Interviewer: One helix glutamate on the target, a type II toxin-antitoxin system RelE/ParE family toxin from Flavobacteriales, meets both CDR2 and CDR3 of our starting nanobody.

The target is: MFEINILLRAELEVDEIAEYYESLSNGLGTKFFNEYQKYVDTLNTFPFFEEKYNIVRTLSLKKFPYTIHFTVDEINKIVTVYAVTSNYQNPNTTRIKL

The nanobody is: EVQLVESGGGLVQPGGSLRLSCAASGRTSSIYTMAWFRQAPGQEREFVAGIGRSGRIKLYADSVRGRFTNSRDNSKNTLYLQMNSLRAEDTAVYYCAASTSKSGYLMHRAERYDYWGQGTLVTVSS

Predicted structure:
Amino acid sequence: MFEINILLRAELEVDEIAEYYESLSNGLGTKFFNEYQKYVDTLNTFPFFEEKYNIVRTLSLKKFPYTIHFTVDEINKIVTVYAVTSNYQNPNTTRIKL
Amino acid sequence: EVQLVESGGGLVQPGGSLRLSCAASGRTSSIYTMAWFRQAPGQEREFVAGIGRSGRIKLYADSVRGRFTNSRDNSKNTLYLQMNSLRAEDTAVYYCAASTSKSGYLMHRAERYDYWGQGTLVTVSS
Repeated sequence: MFEINILLRAELEVDEIAEYYESLSNGLGTKFFNEYQKYVDTLNTFPFFEEKYNIVRTLSLKKFPYTIHFTVDEINKIVTVYAVTSNYQNPNTTRIKL
Repeated sequence: EVQLVESGGGLVQPGGSLRLSCAASGRTSSIYTMAWFRQAPGQEREFVAGIGRSGRIKLYADSVRGRFTNSRDNSKNTLYLQMNSLRAEDTAVYYCAASTSKSGYLMHRAERYDYWGQGTLVTVSS
């Protein structure tokens, strides 16, 4: 089991995305939160998704066009969530630098 | 109704450590997210650390990440904040907060918390 540490940057990004969706339709922001939470929760037990750049791994949401960026510290059993970015943005502009 | 009582504050030298506790009582089964906020004199209250119901999902303010560790013991209905490498700028009244909302991970927003403790003073000074 892994502890999940969410960086404040990622939390603020999720907040903005949920507010955007809620402005489009009542309850849609909540649906986004639930999908995001479901995928973050899977990192507690299985965080070993492919490293996409440097040591950063990604996990894309199924129902919303967003991708979670995270790293795994296997020794200390810690997942760190760095960012949540739109799938429609250029990868060179959305990739985080550690 | 939920009541929160903080303890463990005090005077400590820079570089020192303190461990804060927040005991919850009443309808504690309704509590989902818990957090620590702090307020220095003349400052707005600021987010310090948040923790999800299971205790596995955590969020820290950038100013404390790596120095503070947030944890909870649901069998005792108690939230802890282990503060290491304390600095003068950590001086503040520390507040425990609890949310009954099942939705969202807006741990850093004070308005999302339904219950608040009275606070415990932490002073970091030579």

Designer: That glutamate is E11, numbering sequentially along each chain rather than by an antibody scheme. All structures and binding outcomes here are computed, not measured.

Interviewer: Is R56->A + Y105->R in the binder harmful or helpful?

Designer: Helpful, by prediction, making it the current lead. Binder position 56 loses target M1 but keeps its backbone hydrogen bond to I4, while 105 moves from target Y36 and Q37 to F33. Either substitution could be responsible.

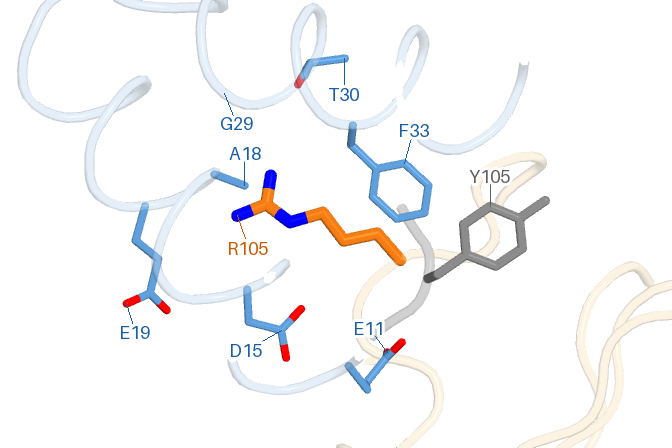
Y105->R near target D15, E19 and F33, with the old side chain gray, the new orange and target residues blue. Here and below, any dashes link polar atoms that lie close in one sampled model; a bond that most other predictions lack is treated as absent in the text.

Interviewer: Will the target be bound less tightly after adding L59->R + R105->N?

Designer: Yes, far less tightly in the prediction, which finds no reliable arrangement. Binder L59 normally nestles against target I6, L8 and E11, a partly greasy patch that may suit arginine poorly.

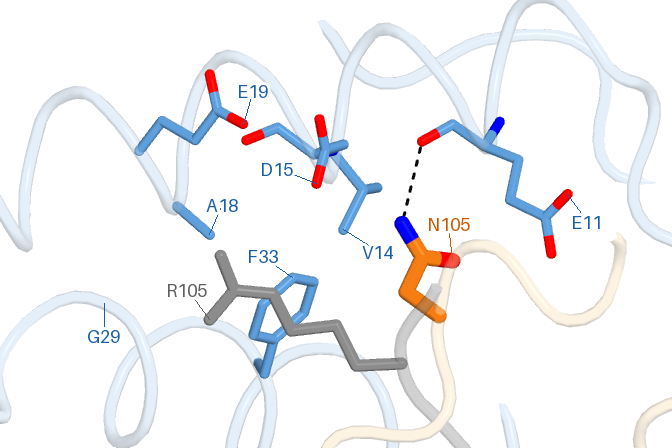
R105->N near target D15 and F33.

Interviewer: If I introduce R105->S + R109->S, does binding go down?

Designer: Yes, predicted binding drops. Binder S105 still meets target F33, while 109 loses a glancing contact with E19. Removing two positive charges beside an acidic helix may be the cost.

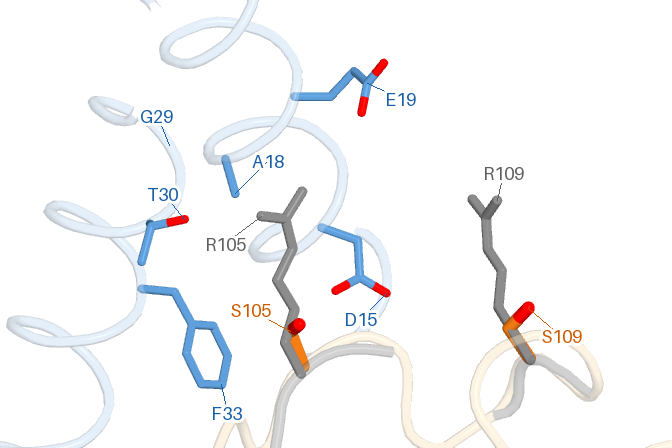
R105->S + R109->S near target D15, E19 and F33.

Interviewer: Is S103->Y + H108->Q favourable?

Designer: No, it is predicted to be very unfavourable. In the current lead, binder H108 rests against target L8 and L12, and S103 grazes F33. The mutant's placement is too uncertain to explain the loss.

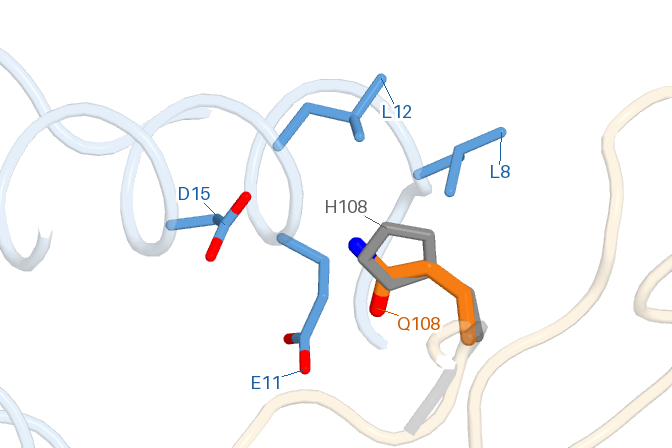
H108->Q near target L8, E11 and L12.

Interviewer: What would you anticipate from A56->L + K58->R?

Designer: A large predicted decline. The backbone bonds to target I4 and I6 and the salt bridge to E3 all survive, so the contacts don't explain it.

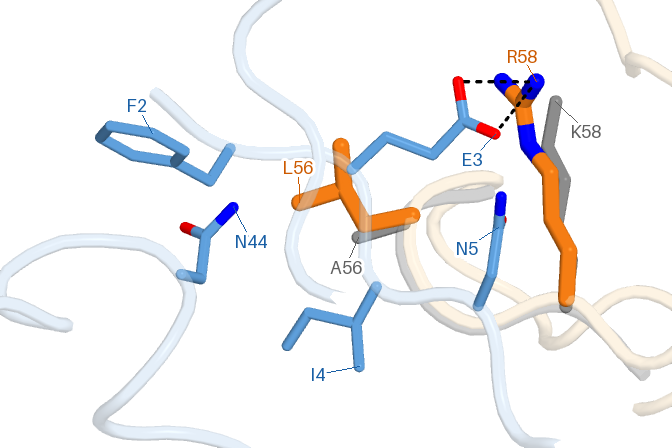
A56->L + K58->R near target F2, E3 and I4.

Interviewer: Does I57->L + L59->Q harm or help?

Designer: It harms predicted binding badly, leaving no dependable complex. Binder I57 and L59 ordinarily cover target I4, I6 and L8, so reshaping one and making the other polar may spoil that hydrophobic fit.

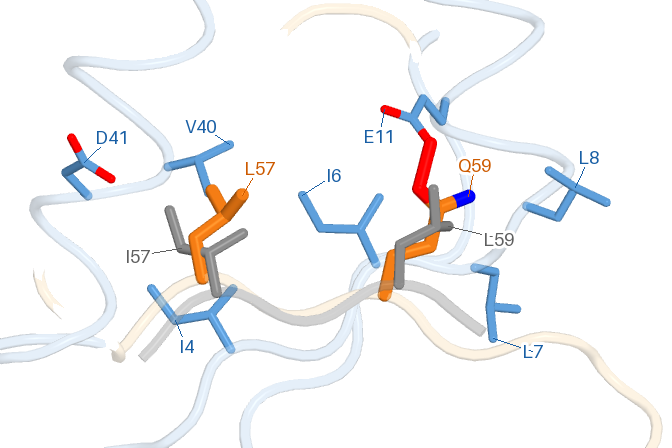
I57->L + L59->Q near target I4, I6 and L8.

Interviewer: Is the target held less tightly with A56->M + L59->R?

Designer: Yes, much less tightly as modelled, with no convincing placement. Arginine again replaces the leucine beside target I6 and L8, which casts suspicion on it without isolating it.

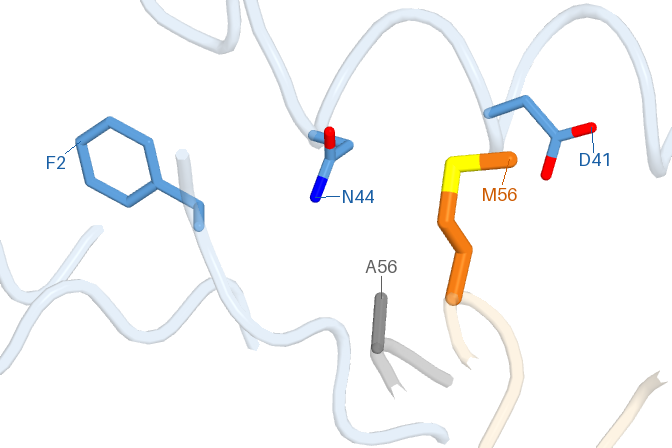
A56->M near target F2, D41 and N44.

Interviewer: Does binding go down with K58->F + R105->H?

Designer: Yes, computed binding drops sharply. Binder F58 keeps the backbone bonds but cannot form a salt bridge with target E3, and H105 leaves F33, only brushing E11. Both losses may matter.

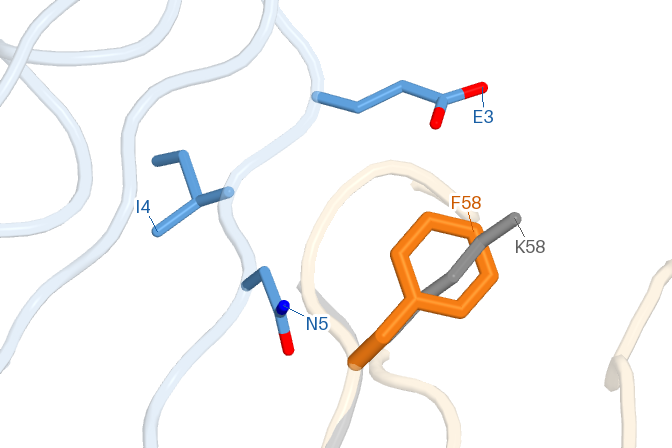
K58->F near target E3, I4 and N5.

Interviewer: Would A56->M + G104->R be a favourable change?

Designer: Yes, favourable in the prediction, and both join the current lead. Binder M56 lies along target M1, F2 and E3, where alanine offered only the backbone bond to I4. Binder R104 replaces glycine's faint contacts with packing and a backbone hydrogen bond at target Q37, plus a salt bridge to D41. Binder R105 also gains a hydrogen bond to target T30. The longer side chains plausibly extend the interface.

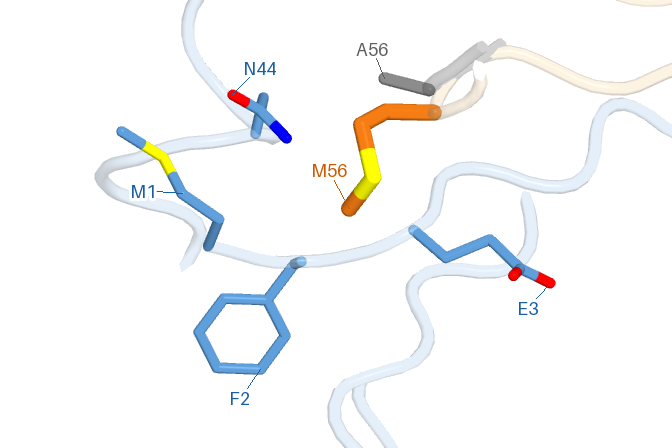
A56->M near target M1, F2 and E3.

Interviewer: What do you expect from L59->V + L106->D?

Designer: A steep predicted decline, without a trustworthy structure. Valine may be too short for the patch around target I6 and L8, and aspartate puts negative charge where leucine touched target D15, inviting repulsion.

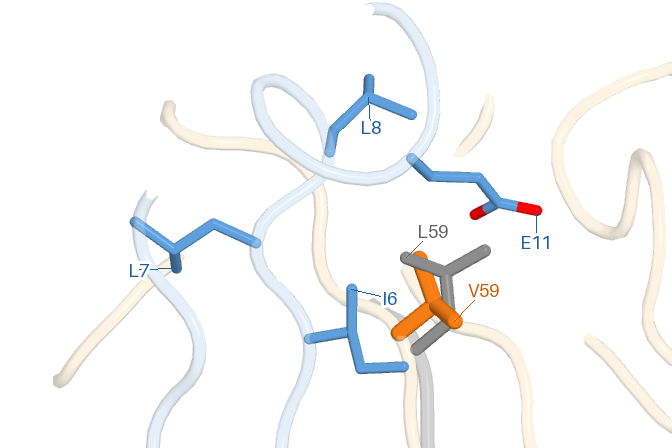
L59->V near target I6, L8 and E11.

Interviewer: Is K58->R + R105->H harmful or helpful?

Designer: Very harmful, as modelled. Binder R58 keeps lysine's contacts, while H105 stays against target F33 but lacks the hydrogen bond to T30. That seems too little to explain so large a fall.

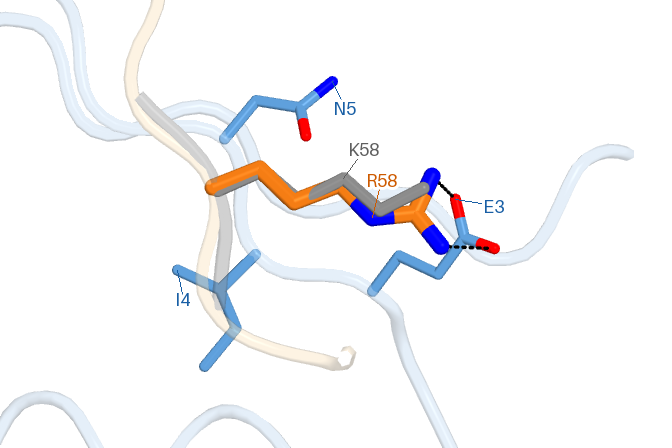
K58->R near target E3, I4 and N5.

Interviewer: Will binding be looser after R104->K + L106->H?

Designer: Yes, looser by prediction, although binder Y60 gains backbone bonds to target I6 and L8. Binder K104 loses the links to target Q37 and D41, and H106 only skims E11 and D15. Positive charge alone apparently doesn't reproduce arginine's contacts.

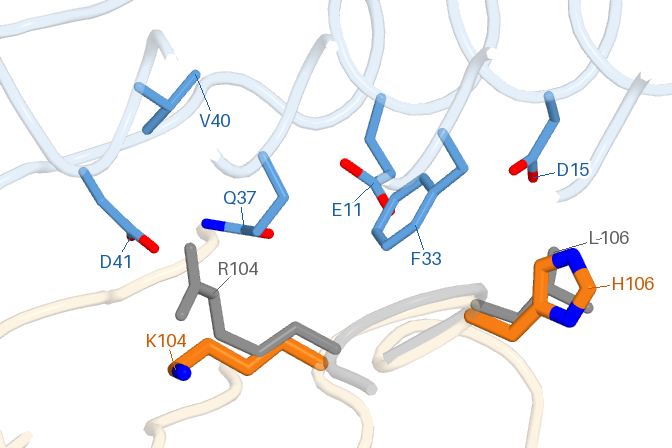
R104->K + L106->H near target D15, Q37 and D41.

Interviewer: If I introduce L59->Q + S103->L, does binding fall?

Designer: Yes, predicted binding falls a long way, and no reliable complex emerges. Binder S103 only grazes target F33 and Q37, so losing L59's hydrophobic packing is the likelier cause, though bulk at 103 could contribute.

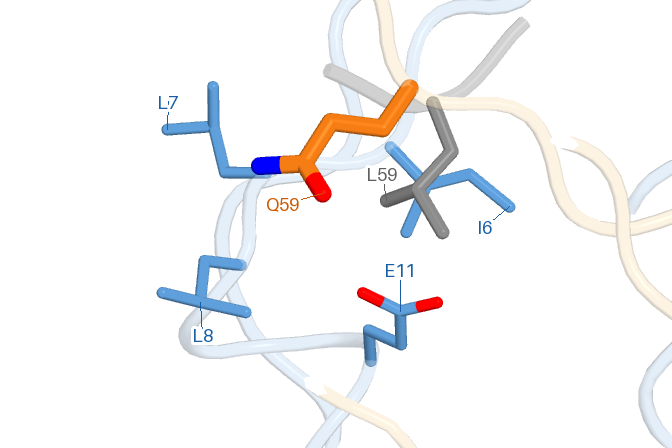
L59->Q near target I6, L8 and E11.

Interviewer: Could you say whether R104->Y + R105->W is favourable?

Designer: It is predicted to be unfavourable. Binder Y104 lies against target F33 and Q37, while W105 spreads over A18, G29, T30 and F33 and hydrogen-bonds to D15. These and other new contacts may not repay the lost bonds to target D41, Q37 and T30.

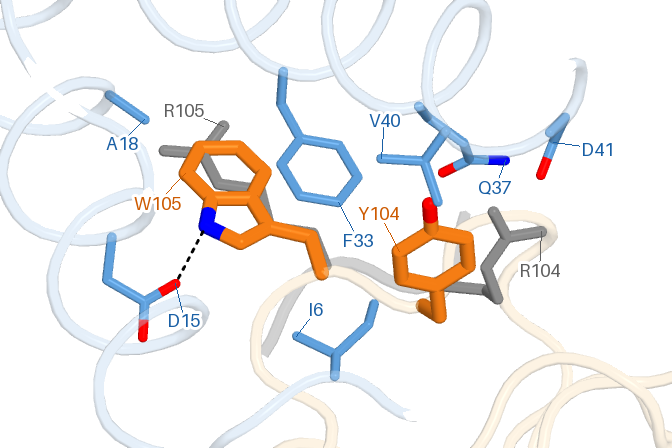
R104->Y + R105->W near target D15, F33 and D41.

Interviewer: What outcome would you anticipate for R104->K + L106->V?

Designer: A large computed decline. Binder K104 settles on target F33, away from Q37 and D41, while V106 touches E11 and D15. Binder H108 also loses a hydrogen bond to target D15, and R109's new salt bridges apparently cannot compensate.

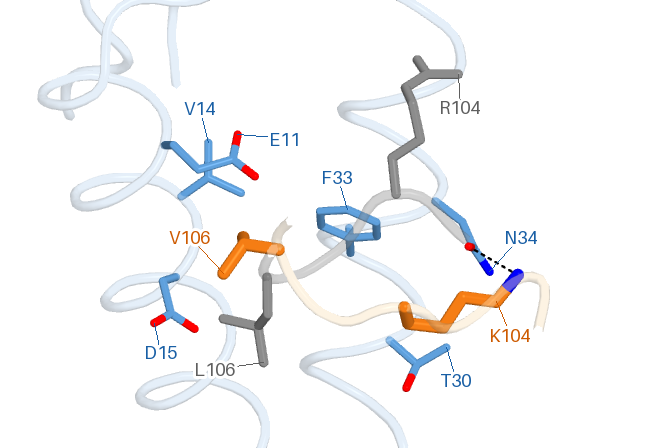
R104->K + L106->V near target E11, D15 and F33, with the old binder laid onto the new pose.

Interviewer: Does R105->F + L106->R harm or help the complex?

Designer: It helps, by prediction, and both enter the current lead. Binder F105 gives up the bond to target T30 and sits against A18 and F33, while R106 adds salt bridges to D15 and E19. A ring on the nonpolar patch and a cation by the acids look complementary, though their effects can't be separated.

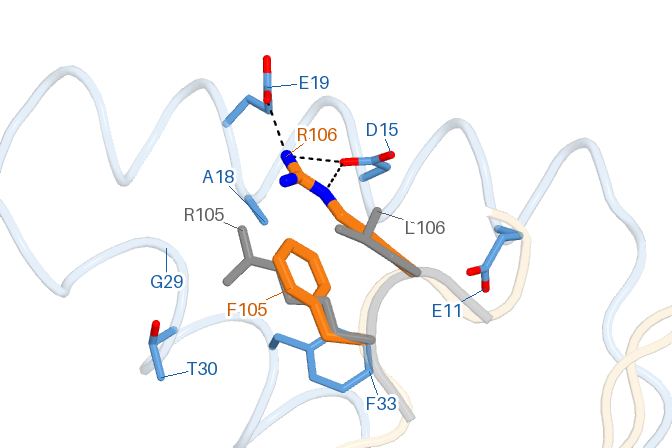
R105->F + L106->R near target D15, A18, E19 and F33.

Interviewer: Will the target be bound less tightly after M107->L + H108->S?

Designer: No, about equally tightly as modelled, so the current lead stays. Binder 107 bonds to target E11 through its backbone, which leucine preserves. Binder S108 loses histidine's contacts with target L12 and D15 but still hydrogen-bonds to E11, which may suffice.

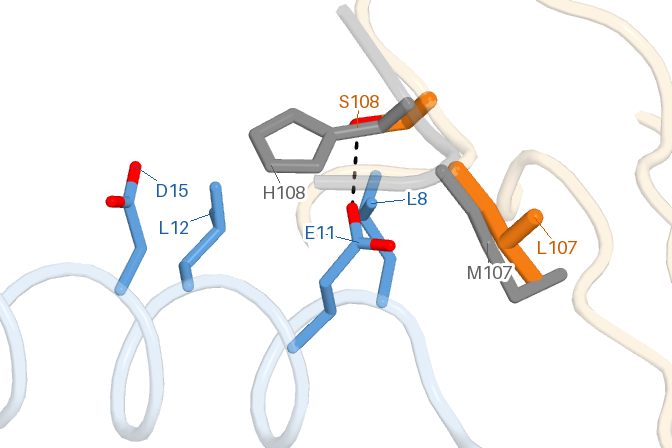
M107->L + H108->S near target E11, L12 and D15.

Interviewer: Does binding go down with K58->R + R106->G?

Designer: Yes, it is predicted to drop. Binder R58 keeps the same contacts, but glycine surrenders the salt bridges to target D15 and E19. That is a plausible cause, although every mutant carrying R58 fares poorly.

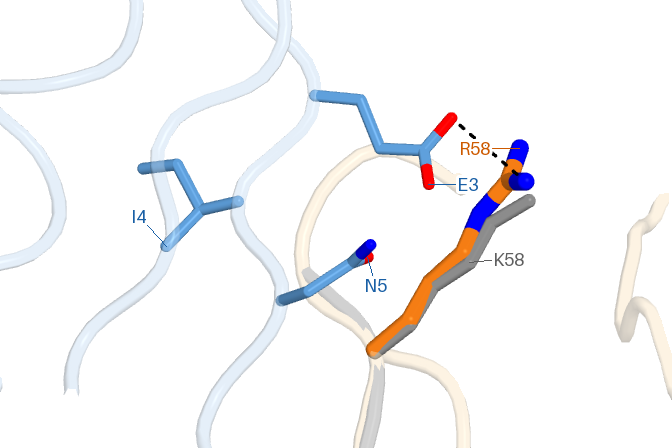
K58->R beside target E3, I4 and N5.

Interviewer: What would you expect from R104->F + H108->N?

Designer: A predicted decline. Binder F104 contacts target I6, F33, Y36, Q37 and V40 but forfeits the D41 salt bridge. Binder N108 touches target L8 and loses the hydrogen bonds to E11 and D15. Broader packing seemingly doesn't replace those polar links.

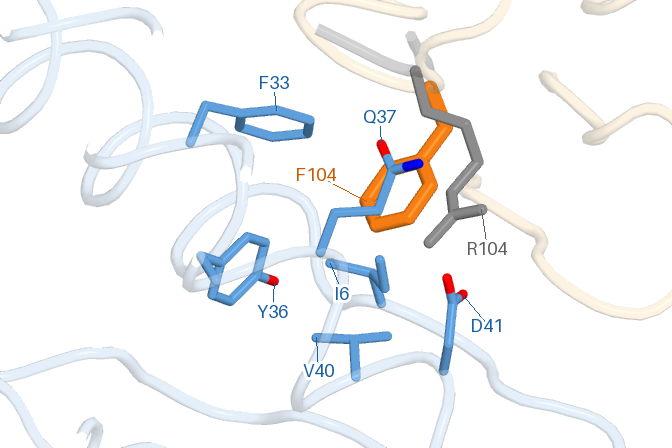
R104->F near target F33, Y36, Q37 and D41.

Interviewer: Which design comes out best overall?

Designer: The one carrying R56->M + G104->R + Y105->F + L106->R relative to the start. It is predicted to bind far better, with a confidently modelled interface.

Its sequence is: EVQLVESGGGLVQPGGSLRLSCAASGRTSSIYTMAWFRQAPGQEREFVAGIGRSGMIKLYADSVRGRFTNSRDNSKNTLYLQMNSLRAEDTAVYYCAASTSKSRFRMHRAERYDYWGQGTLVTVSS

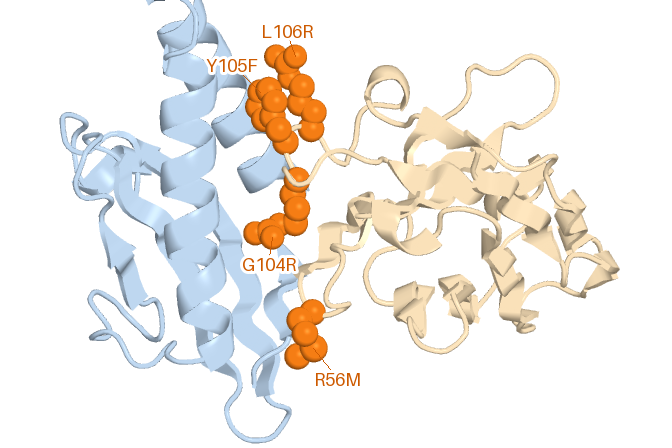
The whole final complex, target pale blue and binder pale orange, with side chains that differ from the start as orange spheres.

Interviewer: What does this target want from a binder?

Designer: In CDR2, the predictions favour backbone pairing with target I4 and I6, supported by binder M56 along the target's first residues, K58 against E3, and hydrophobic I57 and L59 over I4, I6 and L8. In CDR3, they favour arginine at 104 for target Q37 and D41, phenylalanine at 105 for A18 and F33, and arginines at 106 and 109 for the acidic patch of D15 and E19. Binder 107 and 108 tolerate a change that keeps their hydrogen bonds to target E11.

The substitutions come in pairs, so individual preferences remain inferences. Still, the predictions argue against polar or shorter residues at 59, an acid at 106, aromatics in place of R104, and treating lysine and arginine as interchangeable at 58 or 104.